# Designing a minibinder for a YlmC/YmxH family sporulation protein

The target is a YlmC/YmxH family sporulation protein from Eubacteriales, or possibly one domain of it.

Target sequence: MERFSTLREKQVINICDGKCIGHVFDLVLDCHCGAVCALVVPGCSRLRSYLFGGGEDVVIPWNKVVKIGEDVILVELDHHTPMR

Starting binder, 93 residues: SEYREFNLKFIGKMSPKARKFYEEQMKKIREAYKKGKSPEEALEDFADFILENQEAFAEELKKSKPENQVSLSRRFFEDPEFLAEFQKELEKQ

Backbone model:
């Protein structure tokens, strides 16, 4: 349906807070079935992550992908306050 | 190379069902390449095939364990060396 190259050009938007997380930077595959199990989106620039000892890439499980549109990928990530 | 390392980690651990799907798709990709499709287009078709597996293996993906997961670096599809190795595989008989 969508080509891989166009997938990487789309913005990833979290529908829970309406914020753009970034663009898909990497994919995680399951070796047994050969399918994508997660998307990886940088939480900040790759350079900043590298300089500060491994920043926070956002790993989005495939089951949290709500819709892949023409210009955006909608995901559902819960950004609630850290555990209390 | 990165392509050979990818094949070793990825293809070597596939279930029989997944391997059959991959072999069928690679046959189609090789045929299209022989008819004049560029190596870049063939690699894109390979990546598109991976995305299409989502529906066929949705239940199996729920059971995926981290030790069976491999990162597919963005560089795999933008790296000339990876593309060259993929092209060599398309040309083998």
């Amino acid at each position: 349906m969508e080509r891989f190259s166009t997938l990487r050009e789309k913005q990833v938007i979290n529908i829970c807070d309406g914020k753009c997380i970034g663009h898909v930077f990497d994919l995680v595959l399951d070796c047994h079935c050969g399918a994508v199990c997660a998307l990886v989106v940088p939480g900040c620039s790759r350079l900043r992550s590298y300089l500060f000892g491994g920043g926070e890439d956002v790993v989005i499980p495939w089951n949290k992908v709500v819709k892949i549109g023409e210009d955006v990928i909608l995901v559902e990530l819960d950004h609630h306050t850290p555990m209390r | 190379s990165e392509y050979r390392e990818f094949n070793l980690k990825f293809i070597g651990k596939m279930s029989p069902k997944a391997r059959k799907f991959y072999e069928e798709q690679m046959k189609k990709i090789r045929e299209a390449y022989k008819k004049g499709k560029s190596p870049e287009e063939a690699l894109e078709d390979f990546a598109d095939f991976i995305l299409e597996n989502q529906e066929a293996f949705a239940e199996e993906l729920k059971k995926s364990k981290p030790e069976n997961q491999v990162s597919l670096s963005r560089r795999f599809f933008e790296d000339p060396e990876f593309l060259a190795e993929f092209q060599k595989e398309l040309e083998k008989q």

The site on the target includes the strand segments F25–D30 and G34–C37, the C31–C33 loop between them, and a mostly helical patch of R3, F4, S5, L7, R8 and W62. The binder lays helix 3 across this surface and runs a short strand beside the target's before entering helix 4.

All structures and outcomes here are computed, and none rests on a measured affinity. Each round compares one replacement with the parent sequence, the best design so far, and only predicted improvements are carried forward.

## Round 1: Q54S

The binder with Q54S is predicted to bind more avidly than the parent sequence. In helix 3, Q54 rests against target A35, V36 and W62 and hydrogen bonds to the V36 backbone. Serine keeps that bond and the contacts with V36 and W62, while binder L51 now reaches W62 too. The smaller side chain may do the same polar job with less crowding. Q54S joins the parent sequence.

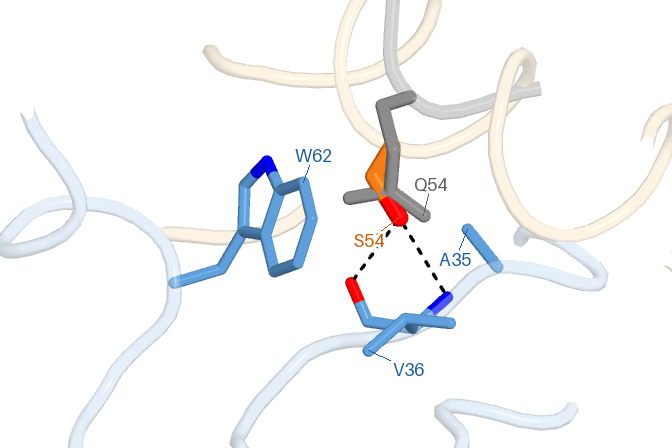
Q54S, with the old side chain in gray, the new one in orange, and target A35, V36 and W62 in blue. Here and below, any dashes link polar atoms that lie close in one sampled model; some don't hold up in repeat predictions, and the text doesn't count them.

## Round 2: F57S

For predicted binding, F57S is harmful. Both side chains touch target C33 from helix 3, but binder N53 loses its packing against target A35, and binder R74 loses a backbone hydrogen bond to target F25. Other contacts form, so the cause is uncertain.

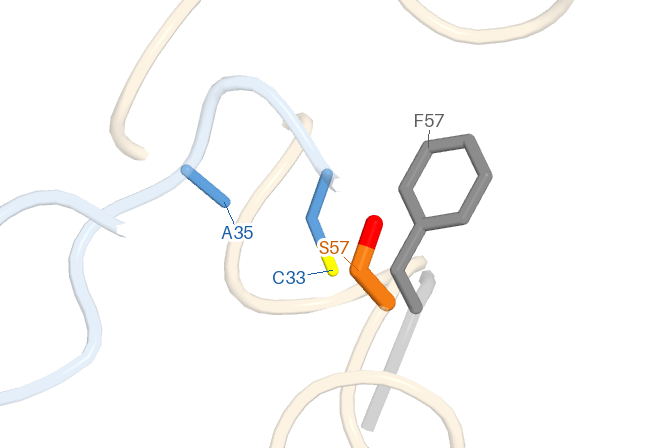
F57S beside target C33 and A35.

## Round 3: S73Y

With S73Y, modelled binding weakens sharply. S73, in helix 4, hydrogen bonds to target D26. The variant cannot be placed reliably on the target, perhaps because a tyrosine ring needs far more room and carries its hydroxyl too far out to replace serine's.

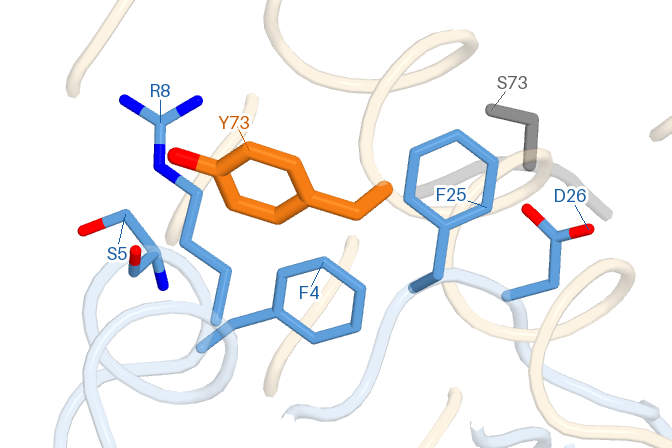
S73Y laid onto the parent's pose, near target F4, R8, F25 and D26.

## Round 4: S64Y

The S64Y binder is expected to bind far less avidly than the parent sequence. From the loop after helix 3, S64 lies against target D30 and hydrogen bonds to it. Tyrosine yields no trustworthy complex, suggesting that this close approach to an aspartate also depends on a compact side chain.

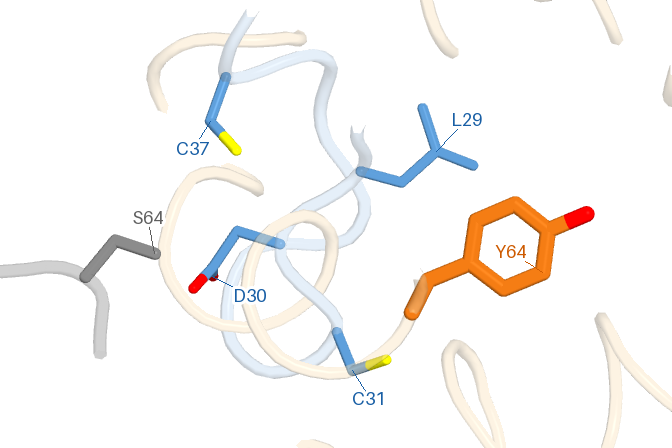
S64Y laid onto the parent's pose, near target D30, C31 and C37.

## Round 5: Q69L

Q69L is very harmful to computed binding. Q69 sits in the binder's strand, against target V28 and C37. Leucine might seem suited to these nonpolar neighbours, yet no dependable binding arrangement emerges, leaving no new contacts to explain the loss.

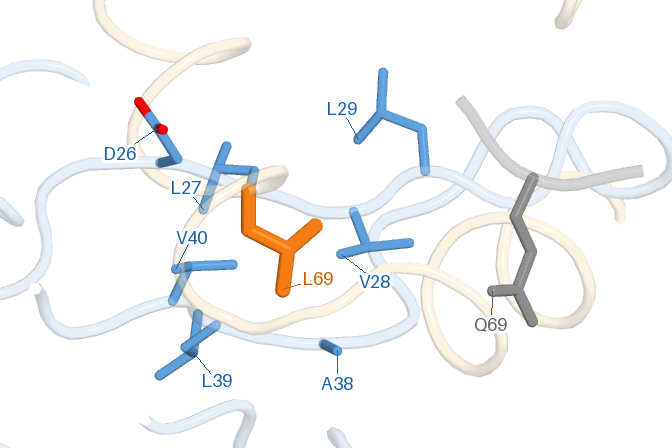
Q69L laid onto the parent's pose, near target D26–L29 and A38–V40.

## Round 6: S15A

With S15A, predicted binding weakens. This binder loop residue hydrogen bonds to the backbone of target H32 through both its main chain and its hydroxyl. Alanine keeps only the main-chain link, and binder K13 loses contact with target C31. The hydroxyl probably helps fasten the two loops together.

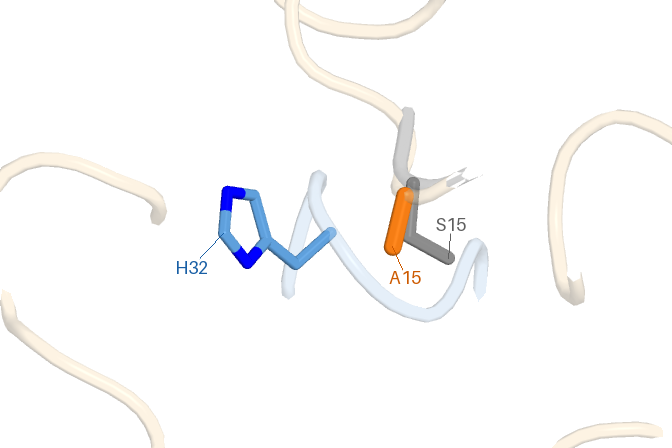
S15A beside target H32.

## Round 7: L61F

The binder with L61F is predicted to bind much less avidly than the parent sequence. L61, in helix 3, nestles against target D30, C33 and A35. Phenylalanine instead meets target C37, A38 and P61, and the salt bridge from binder E78 to target R8 disappears. The larger ring apparently forces the binder to shift.

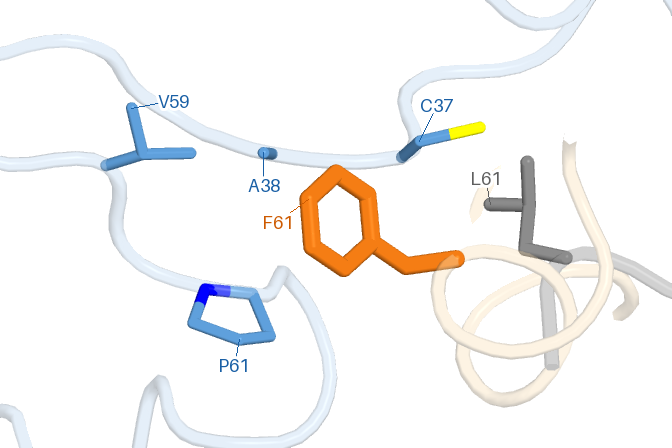
L61F near target C37, A38, V59 and P61, with the parent laid onto the new pose.

## Round 8: Q69V

For modelled binding, Q69V is harmful. Valine keeps this strand position against target V28 but exchanges target C37 for L29, and added packing by binder L51 and L61 does not compensate. Since leucine also fares poorly, glutamine's reach or its polar amide may matter.

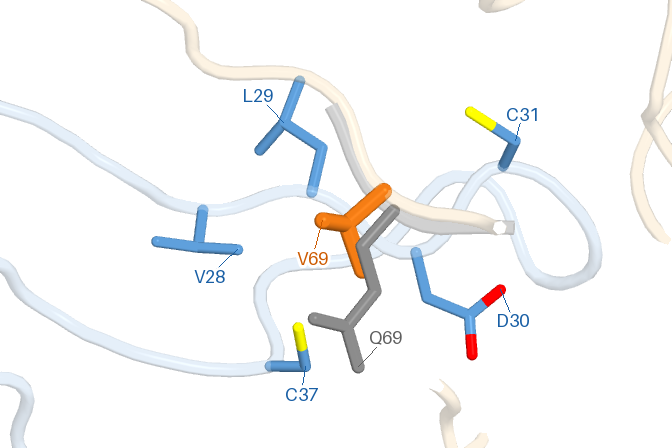
Q69V beside target V28, L29 and C37.

## Round 9: E44D

With E44D, computed binding weakens. From helix 3, E44 forms a salt bridge with target R3 and hydrogen bonds to the target's S5 side chain and F4–S5 backbone. Aspartate only grazes R3 and S5. It has the same charge but is one methylene shorter, so reach is the likely problem.

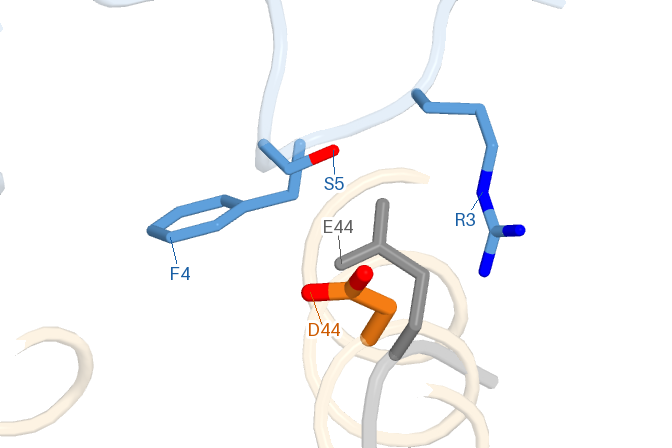
E44D beside target R3, F4 and S5.

## Round 10: I50D

The I50D binder is expected to bind far less avidly than the parent sequence. I50, in helix 3, contacts target A35, whereas the variant finds no convincing placement. A carboxylate is costly to remove from water, which may explain why it cannot substitute for this nonpolar side chain.

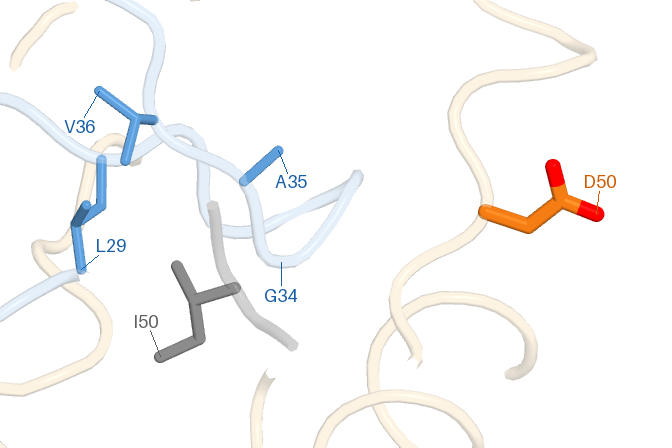
I50D laid onto the parent's pose, near target L29, G34, A35 and V36.

## Round 11: F57N

For predicted binding, F57N is essentially inconsequential, and the parent sequence stays. The ring's contact with target C33 gives way to a faint one with A35. Binder Y3, M14 and Y22 gain contacts while F10 and K13 lose theirs, changes that may offset each other. An aromatic ring seems dispensable here, although serine is an inadequate substitute.

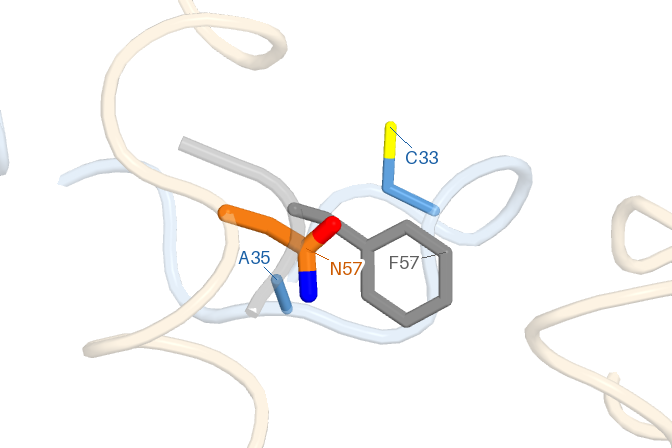
F57N beside target C33 and A35.

## Round 12: R75F

With R75F, modelled binding weakens. R75, in helix 4, only brushes target F25, and phenylalanine makes no lasting contact. The effect may be indirect: binder R74 loses its packing against target R8 and its backbone hydrogen bond to F25, although binder S71 and S73 gain bonds to target D26.

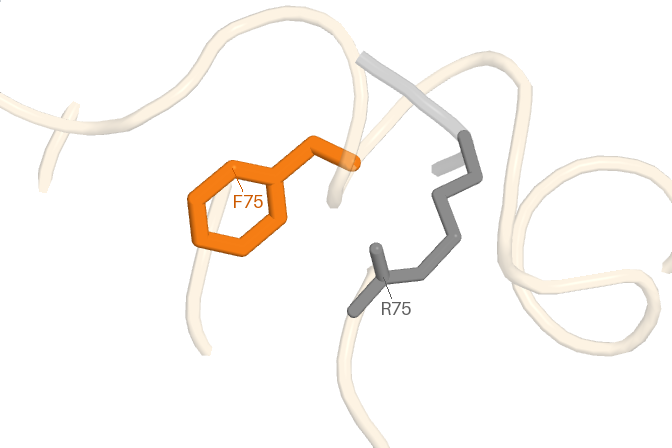
R75F with the parent laid onto the new pose and no target residue near enough to draw.

## Round 13: D48K

The binder with D48K is predicted to bind less avidly than the parent sequence. D48, in helix 3, pairs with target R3 and hydrogen bonds to the target's F4 backbone. Lysine merely skims F4, and binder D45 also loses its salt bridge to R3. Reversing the charge probably disrupts the acidic cluster around this arginine.

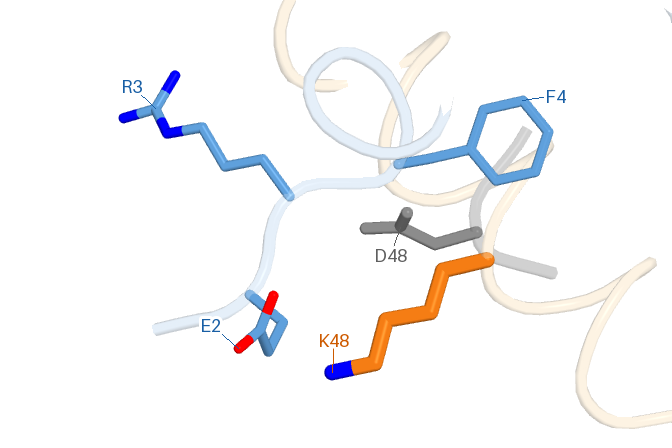
D48K beside target E2, R3 and F4.

## Round 14: Q93N

For computed binding, Q93N is beneficial. This is the binder's C-terminal residue, and neither side chain holds a stable contact with the target. Elsewhere, binder Y3 meets target V28 and binder M14 meets target H32 and G34, while binder F10 and K13 lose contacts. A similar exchange accompanies the neutral F57N, so the contacts do not explain the gain. Q93N joins Q54S in the parent sequence.

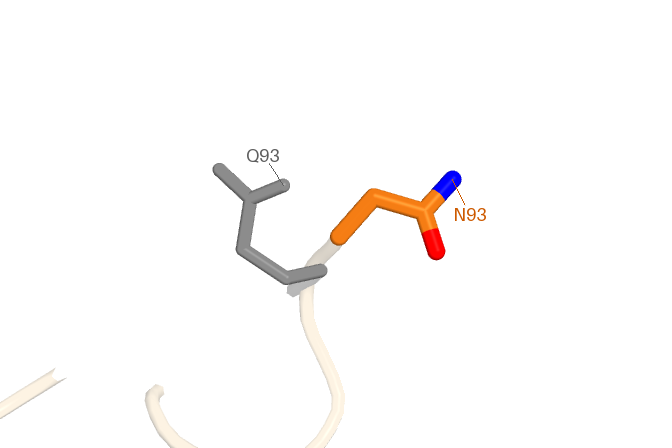
Q93N, with no target residue near enough to draw.

## Round 15: F57S

With F57S on the updated parent sequence, predicted binding weakens greatly. F57 now lies against target C33 and A35, and serine maintains neither contact. Binder M14 also leaves target H32, and binder E41 loses a salt bridge to target R3. The penalty exceeds that in round 2, suggesting that a replacement's cost depends on its background.

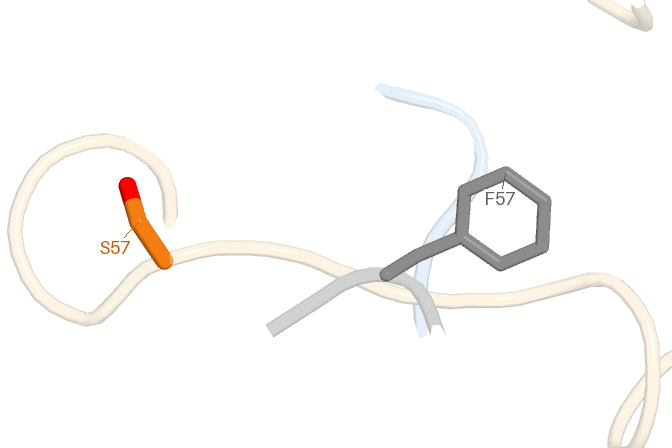
F57S with the parent laid onto the new pose and no target residue near enough to draw.

## Round 16: L72Y

The L72Y binder is expected to bind less avidly than the parent sequence. At the start of helix 4, L72 presses against target F4 and L27 and shares a backbone hydrogen bond with L27. Tyrosine makes only glancing contact with target D26 and L27. Its bulk may hold the two backbones apart.

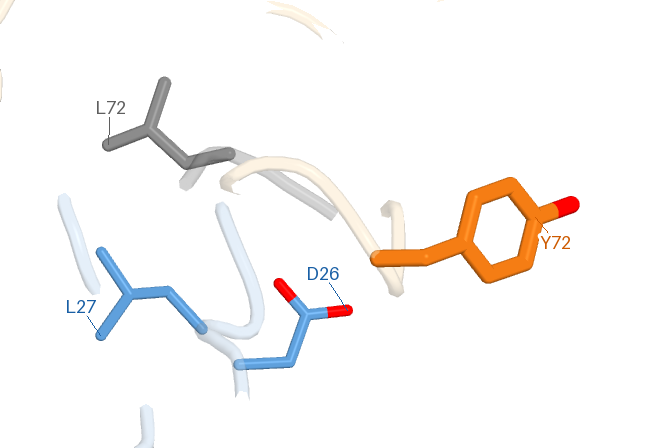
L72Y near target D26 and L27, with the parent laid onto the new pose.

## Round 17: L51W

L51W is harmful to modelled binding. From helix 3, L51 fits against the hydrophobic group of target F4, L7 and W62. Tryptophan keeps L7 and W62 and adds target L27 and I68, but gives up F4. Matching the shape of this patch seems to matter more than covering extra surface.

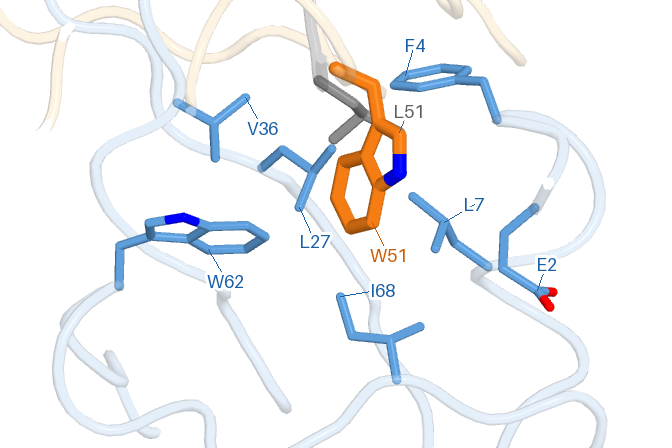
L51W among target F4, L7, L27, W62 and I68.

## Round 18: Q69I

With Q69I, computed binding weakens steeply. Glutamine spans target V28 and C37, while the isoleucine variant has no reliable bound structure. Leucine, valine and isoleucine all fall short at this strand position, possibly because each branches closer to the backbone and lacks a polar tip.

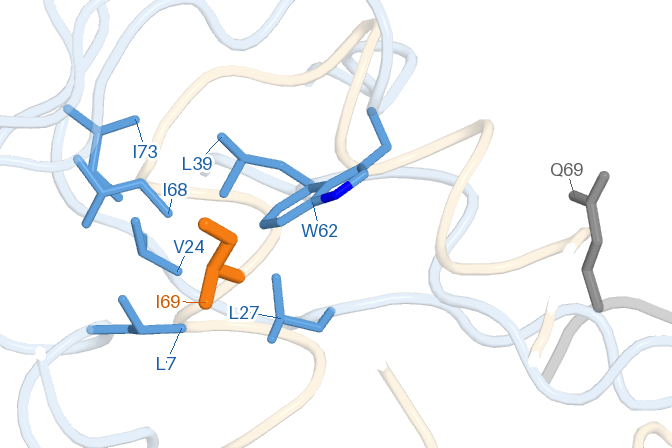
Q69I laid onto the parent's pose, with target L7, L27, L39 and W62.

## Round 19: E78M

The binder with E78M is predicted to bind far less avidly than the parent sequence. Both side chains make only marginal contact with target R8 from helix 4. Binder Y3, M14 and Y22 lose contacts while F10 and I50 gain some. Removing a negative charge near the arginine may contribute, but the local contacts do not account for so large a loss.

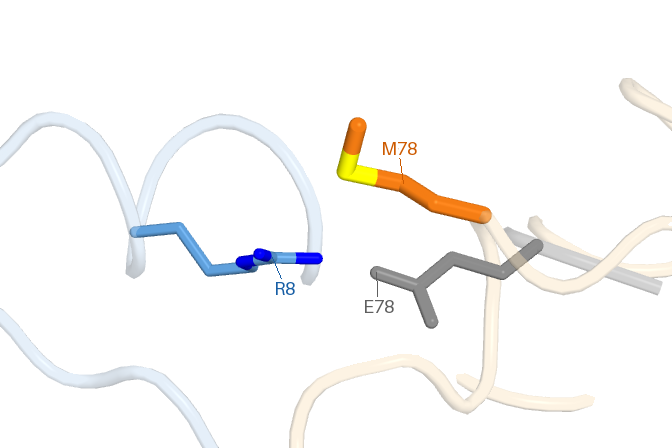
E78M beside target R8.

## The design with Q54S and Q93N

The best design overall carries Q54S and Q93N. It is predicted to bind far better than the starting binder, with moderate confidence in the modelled interface.

Final sequence: SEYREFNLKFIGKMSPKARKFYEEQMKKIREAYKKGKSPEEALEDFADFILENSEAFAEELKKSKPENQVSLSRRFFEDPEFLAEFQKELEKN

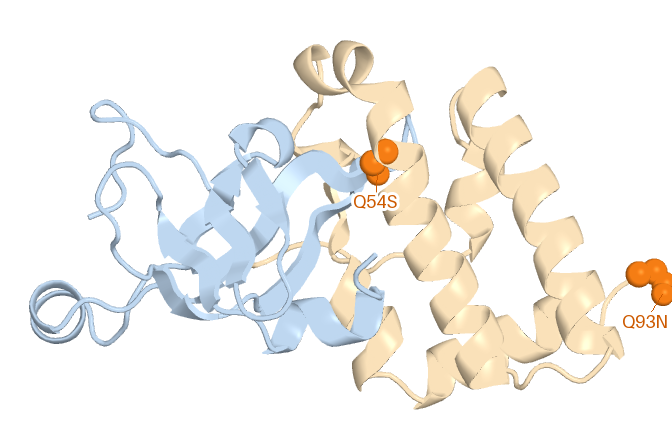
The final complex, with the target in pale blue, the binder in pale orange, and the Q54S and Q93N side chains as orange spheres.

## What this target wants from a binder

The predictions favor acidic side chains facing the target's N-terminal region: binder E44 for its reach, D48 beside target R3, and E78 near target R8. They also favor medium-sized aliphatic residues at binder I50, L51, L61 and L72, with L51 and L72 both meeting target F4.

Along the target's strands and loop, the modelled interface relies on backbone pairing by binder N68, V70 and L72, supported by small hydrogen-bonding side chains. Serines at binder positions 15, 54, 64 and 73 engage target H32, V36, D30 and D26, respectively. Within the binder, glutamine is preferred at 69, arginine over phenylalanine at 75, and phenylalanine over serine at 57, where asparagine is tolerated in the one background tested. N93 is favored for reasons that remain unclear.

The predictions argue against putting aromatic rings in place of interface serines or leucines, making position 69 aliphatic or position 50 acidic, and shortening, neutralizing or reversing the acids that face the target's arginines.